User: The target is the endoribonuclease YbeY from the Patescibacteria group: MLVEVNNVISASINKKWIRDFLLKSADIIKGRKIDVLSVALVGNSEIKKWNRKYRGENKITDVLSFDDPAEIIICWPRLIKQAKMQAHSRRKELAILLAHGFLHILGYDHKTKKQALLMQKKADKILEQLNIRTLEH
The starting design is an 86-residue minibinder: MISKEEQRRIVREAVKIKQEYEALKARLASIESDSEEASSIRKEMARLKKEAEEALPDLKKVVEILGSEWPLPEKIYKDFLEILGE

Predicted complex (target, then binder):
């Protein structure tokens, strides 16, 4: 799997870290073959356009994911706000959104309570094995 | 027309060329400019630049087909133009 990062908003991020995180996530959670996974870091206006075009919703969201072609689109301003609200680092919030976006690409969903529990279990496995703690103790 | 499988293969190969070129460019910036390693890196970068030029027509066709649905091919196409303009 090749991972390509498009830092549209020139966010202060490490592209190598994002690539390594997703490559390791694919080793932890086996699924369908993905040739190229694209990650885009965008602003509010871009993610609103994508959300309207593909979901029929005219609002800002934190992450959009598409399974074919495989793409994760992250709203960087929303990520900063959520990291602050959750009192954790931007890197930790980025890891949470990447894990969820990746699991969506693999076909996991959270429309039902059973689906949400399974998806959260898989996300927790990724974050724990990659040393991203969701609870500070 | 170009099949969906062929479109994805064209994009995957283009991403590979771009990433290899940029890794070598970064390595080149961190070593002695007159070293044997630097000379070897420049030769490999020239080869990748030629590969990018040869791939450009097919990549452009994929951008025309997928540009409204998938932003990655257009991003890589712009990256190739930047590489070729160096």
Where do they meet?

Advisor: The binder's first and third helices, with the loop before the third, lie against target strands bearing L2, E4, N6, V36, S38 and E71. They also reach the target's helical W50 and K53 and its loop residues D35, D68 and P69. Every structure and binding effect described here is computed, not measured.

User: Characterise the binding outcome of the binder mutations R8→L and L72→P.

Advisor: Predicted binding is impaired. In the starting design, R8 forms a salt bridge with target D68, and L72 rests against target E4 and S38. The variant has no reliable pose, but leucine cannot keep the salt bridge, and proline may distort the third helix.

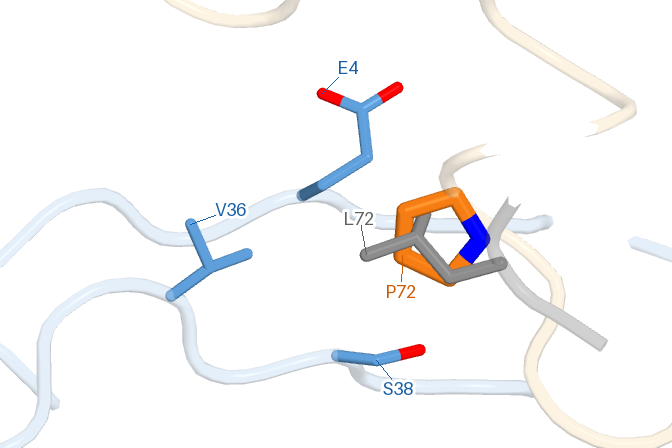
L72→P beside target E4, V36 and S38, with the old side chain gray, the new one orange and target residues blue. Each close-up shows one of several predicted models, with close polar atoms joined by dashes; the text counts only contacts that most of the models share.

User: In which direction do K16→Y and I76→P shift affinity?

Advisor: Downward; predicted affinity drops sharply. K16 only grazes target L2, while I76 lies against target E4. The new contacts are uncertain. Proline, which cannot donate a helical backbone hydrogen bond, is a plausible culprit, though tyrosine may contribute.

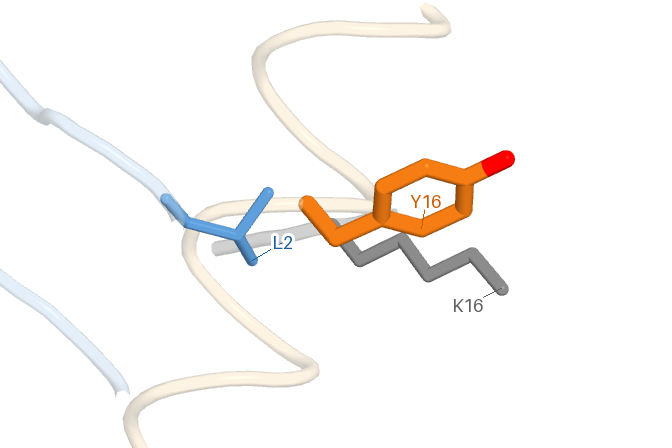
K16→Y near target L2, with the variant overlaid on the earlier pose.

User: Do P71→D and I76→V make the association less stable?

Advisor: Yes, the modelled association is less stable and has no dependable pose. Binder P71 sits against target W50 and E71, so aspartate would put a negative charge beside an aromatic ring and another acid. Valine also shortens the side chain facing target E4.

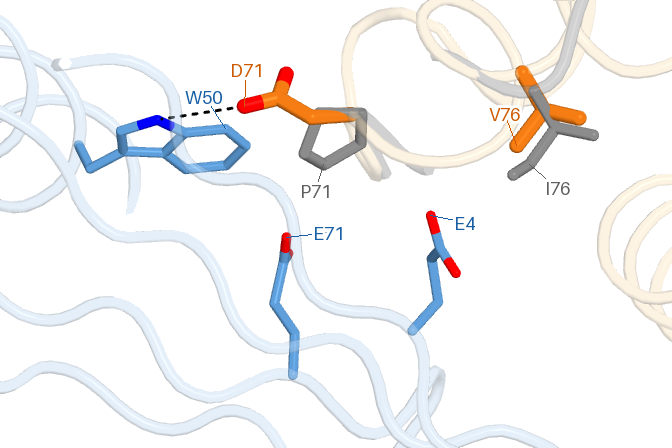
P71→D and I76→V with target E4, W50 and E71.

User: What is the binding outcome of V15→Y and I76→L?

Advisor: Predicted binding is severely impaired. V15, on the first helix, nestles against target L2, and I76 meets target E4. No clear pose emerges. Tyrosine may be too bulky to lie against the strand, although the reshaped side chain at 76 could also matter.

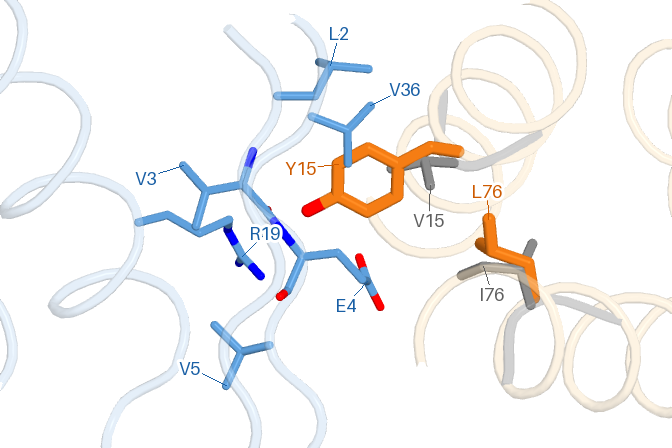
V15→Y and I76→L near target L2, V3 and E4, with the variant overlaid on the earlier pose.

User: Predict which way V15→R and S68→A move affinity.

Advisor: Downward; affinity likely falls steeply, and the pose is unresolved. Binder S68 hydrogen-bonds to target K53 and Y54 through backbone atoms, which alanine retains. That casts more suspicion on arginine, which brings length and charge to valine's nonpolar contact with target L2.

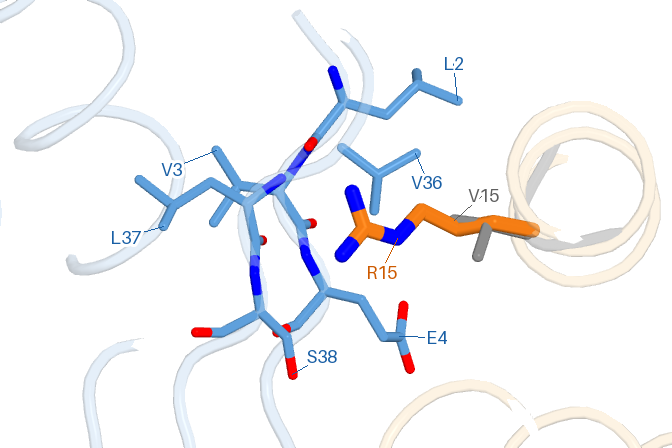
V15→R near target L2, E4 and V36, with the variant overlaid on the earlier pose.

User: Is the association less stable with R12→E and V15→M?

Advisor: Yes, it is predicted to be much less stable. R12 lies along target D35 and V36, where glutamate might be repelled by the aspartate. Methionine stays nonpolar beside target L2 but is longer than valine. Without a trustworthy pose, both explanations remain inferences.

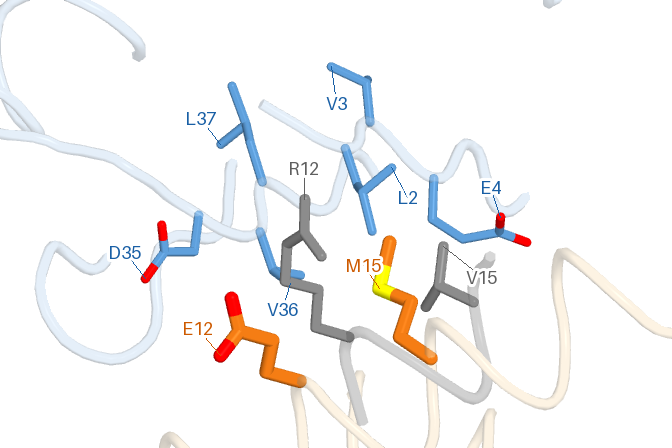
V15→M and R12→E with target L2, D35 and V36.

User: Characterise binding with K16→E and W70→L.

Advisor: Predicted binding is essentially unchanged. E16 presses more fully against target L2 than lysine does, and L70 keeps tryptophan's contact with target P69 while adding F66. Binder P71 also reaches target A40 and I73, and R12 bonds to the target D35 backbone, but I76 leaves target E4. The changes may offset one another. The starting design remains the current lead.

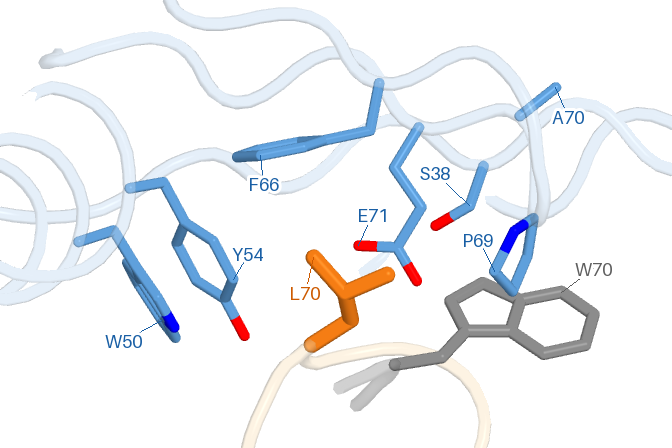
W70→L among target Y54, F66 and P69.

User: Which way does affinity go with V15→L and K75→L?

Advisor: Downward; affinity likely drops, and the variant cannot be placed confidently. Leucine at 15 adds bulk against target L2, while leucine at 75 replaces a long, charged side chain lying on the polar target N6. Either could fit poorly.

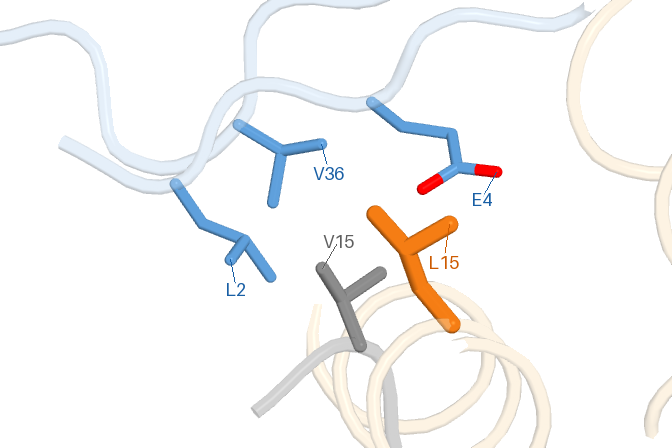
V15→L beside target L2, E4 and V36.

User: Do K18→A and K75→R destabilise the association?

Advisor: Yes, predicted stability falls. K18 lies against target E4 and forms a salt bridge with it, which alanine cannot do. Arginine preserves the charge at 75 but brings a broader tip to target N6. The lost bridge is a reasonable suspect, though no reliable pose confirms it.

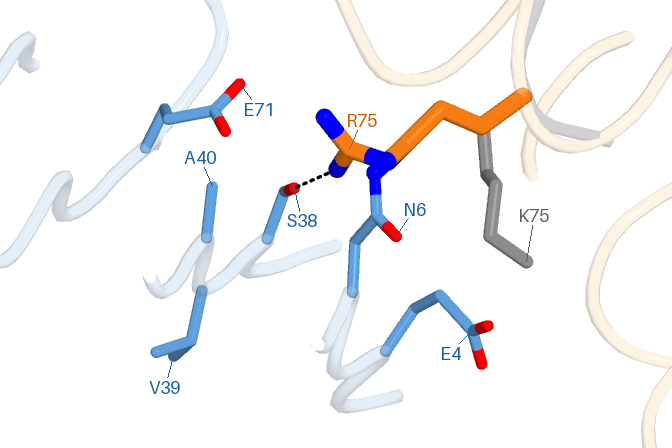
K75→R near target E4, N6 and S38.

User: How does binding fare with S68→D and P71→W?

Advisor: Predicted binding improves. Where proline meets only target W50 and E71, W71 also spreads across target V8, A40, V42, E46 and I73 and makes a backbone hydrogen bond with target E71. Binder D68 keeps the backbone bonds to target K53 and Y54. Tryptophan filling this largely nonpolar patch seems the likelier cause, though neither mutation appears alone. This variant becomes the current lead.

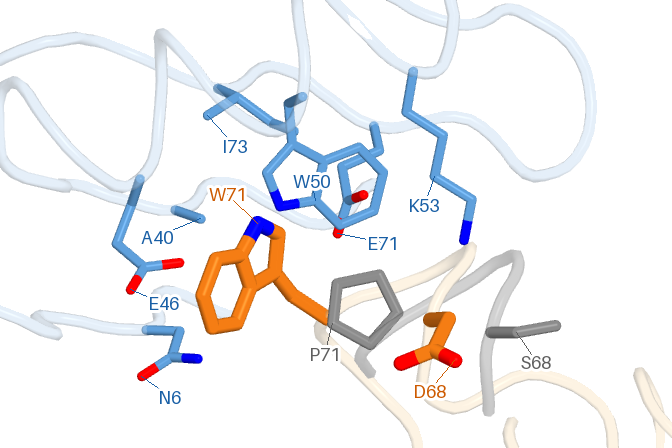
P71→W and S68→D with target A40, E46, W50, K53 and I73.

User: Predict the shift in affinity when L66→I and E69→K are added to that lead.

Advisor: Neither direction; affinity likely stays about the same. L66 has no lasting target contact, and isoleucine merely brushes target P69. Binder position 69 trades a backbone hydrogen bond with target Y54 for packing against it. This edge seems tolerant even of charge reversal. The lead is kept.

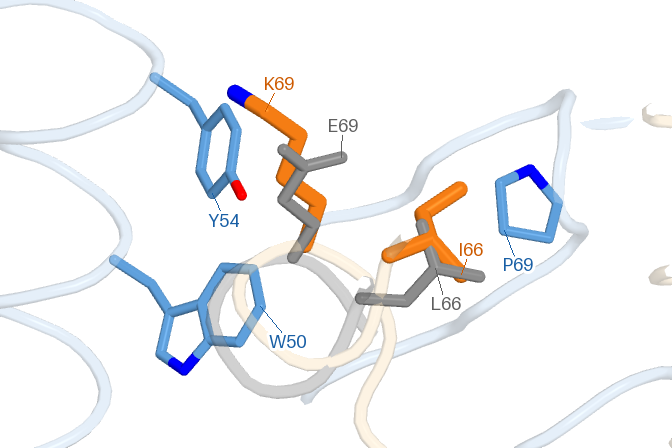
E69→K and L66→I near target W50, Y54 and P69.

User: Do Q19→V and I76→N make the complex less stable?

Advisor: Yes, far less stable in the prediction, with no convincing pose. Binder Q19 hydrogen-bonds to target E4 and the backbone of target V3, and valine has no polar group to do so. Asparagine also makes the side chain at 76, facing target E4, smaller and polar.

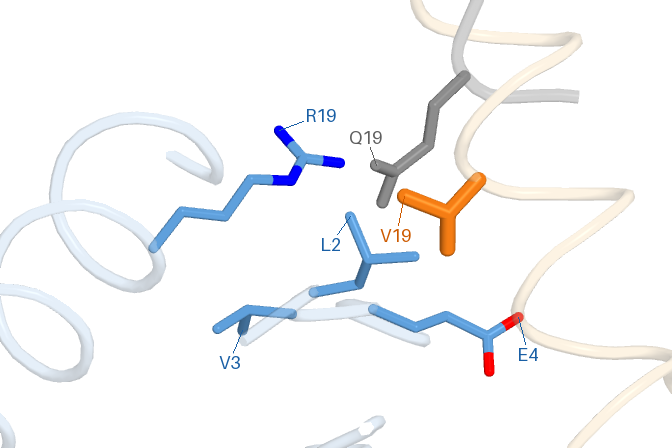
Q19→V beside target L2, V3 and E4.

User: Characterise the outcome of R8→V and V15→Y.

Advisor: Predicted binding is greatly impaired, and the pose is uncertain. Valine at 8 gives up the salt bridge with target D68 and may not reach target P69, which arginine touches in the current lead. Tyrosine at 15 again accompanies a large loss, now with a different partner, which supports crowding near target L2.

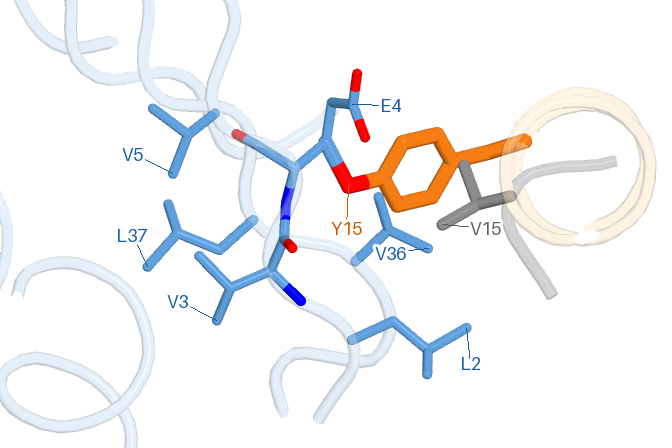
V15→Y near target L2, E4 and V36.

User: In which direction do R12→L and I76→A shift affinity?

Advisor: Downward; affinity likely drops. In the current lead, R12 touches target L2 and V36 and hydrogen-bonds to the target D35 backbone. Leucine lies on D35 and V36 but loses that bond and the L2 contact. A76 falls short of target E4. A new contact between binder L72 and target V36 apparently does not compensate.

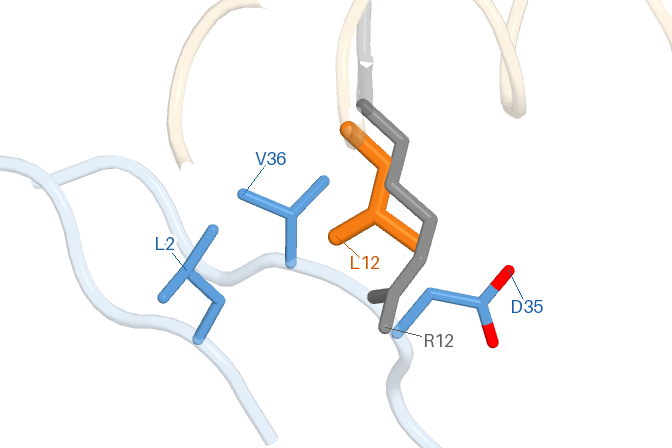
R12→L with target L2, D35 and V36.

User: Is the association less stable with R12→K and D68→E?

Advisor: No, predicted stability is about the same. K12 replaces arginine's backbone bond to target D35 with a salt bridge and keeps target V36, though it leaves target L2 and nears the like-charged target K33. Binder E68 keeps the backbone bond to target K53 but not Y54. Preserving both charges may be enough. The lead stays.

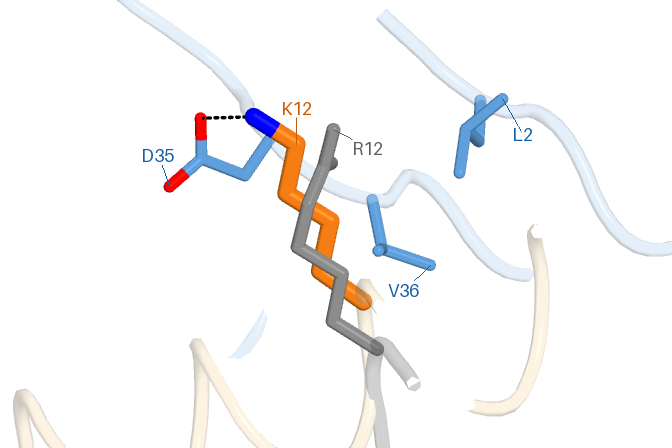
R12→K with target L2, D35 and V36.

User: What do K4→R and L72→R do to binding?

Advisor: Predicted binding is strongly impaired. Binder K4 has no persistent contact, and arginine only skims target D68 and P69. R72 gives up leucine's packing on target E4 and S38 for glancing contacts with target N6 and E71. Binder K18 and W71 also lose packing on target E4 and E71, respectively. A long, charged residue at 72 may unsettle the central fit.

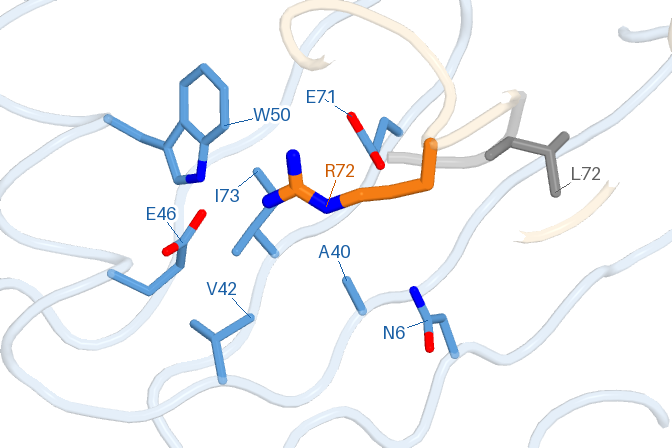
L72→R near target N6, W50 and E71.

User: Predict which way E32→S and P73→V move affinity.

Advisor: Upward; predicted affinity rises greatly. Neither binder position holds a steady target contact before or after, so direct contacts do not explain it. Elsewhere, R12 gains a salt bridge with target D35, V15 reaches target E4, and K18 bonds to target N6 and moves away from the like-charged target R19. W71 and L72 shed packing on target E71 and E4, respectively. Removing a proline from the third helix might help the binder settle, but serine's share is unknown. This variant becomes the current lead.

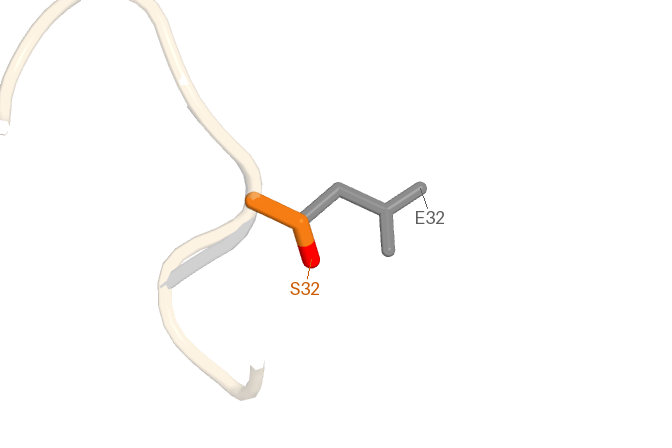
E32→S, with the old binder overlaid on the new pose and no target residue near enough to draw.

User: Do K18→R and K75→Q make that lead's association less stable?

Advisor: Yes, the computed association is less stable. R18 keeps lysine's packing and salt bridge with target E4 and its hydrogen bond to target N6, but approaches the positive target K15. Q75 stays on target N6 and loses target V8. Repulsion and lost reach may outweigh gains elsewhere, such as binder D79 moving away from target E4.

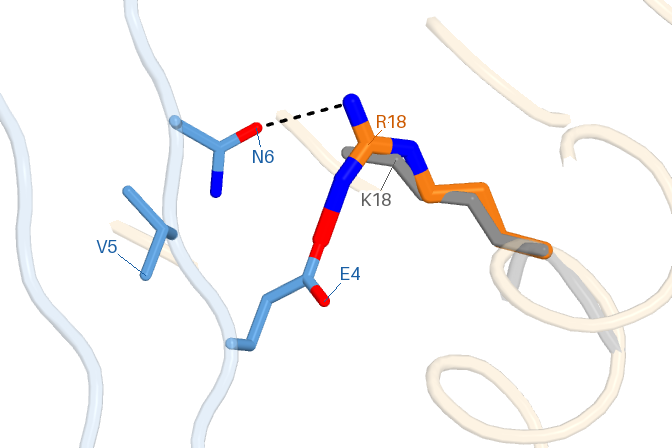
K18→R beside target E4, V5 and N6.

User: Which design comes out best overall?

Advisor: The one carrying S68→D, P71→W, E32→S and P73→V. It has a confidently modelled interface and is predicted to bind far better than the start: MISKEEQRRIVREAVKIKQEYEALKARLASISSDSEEASSIRKEMARLKKEAEEALPDLKKVVEILGDEWWLVEKIYKDFLEILGE

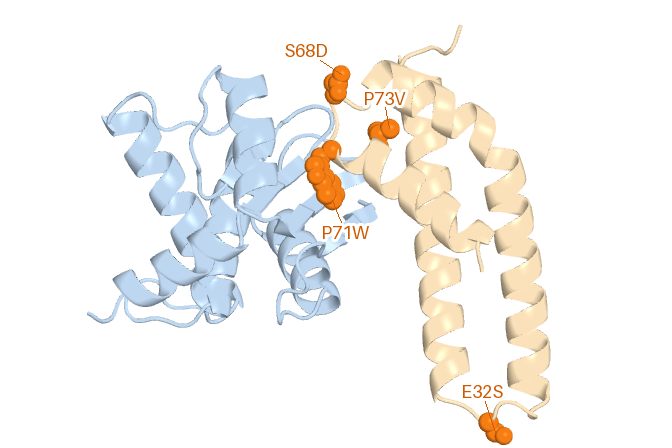
The final complex, with the target pale blue, the binder pale orange and side chains differing from the start as orange spheres.

User: What does this target want from a binder?

Advisor: On the first helix, the predictions favor positive charge facing the target's acids: R8 for target D68, arginine or lysine at 12 for target D35, and K18 for target E4 and N6. They favor a compact valine at 15 against target L2 and E4, and a hydrogen-bonding glutamine at 19 for target V3 and E4.

On the third helix, they favor tryptophan at 71 in the patch formed by target V8, A40, V42, W50 and I73, leucine at 72 against target S38, and lysine at 75 along target N6 and V8. Isoleucine at 76 is worth keeping, since every variant replacing it fares worse, although the final pose shows no steady contact there. In the preceding loop, binder D68 ends up forming a salt bridge with target K53, while 69 and 70 appear more tolerant. The pairing of S32 and V73 is favored despite lying off the contact surface.

The predictions argue against larger side chains at 15, acids at 12 or 71, arginine at 72, proline at 72 or 76, and nonpolar replacements at 8, 18 or 19. Because the mutations come in pairs, each single-position preference remains an inference.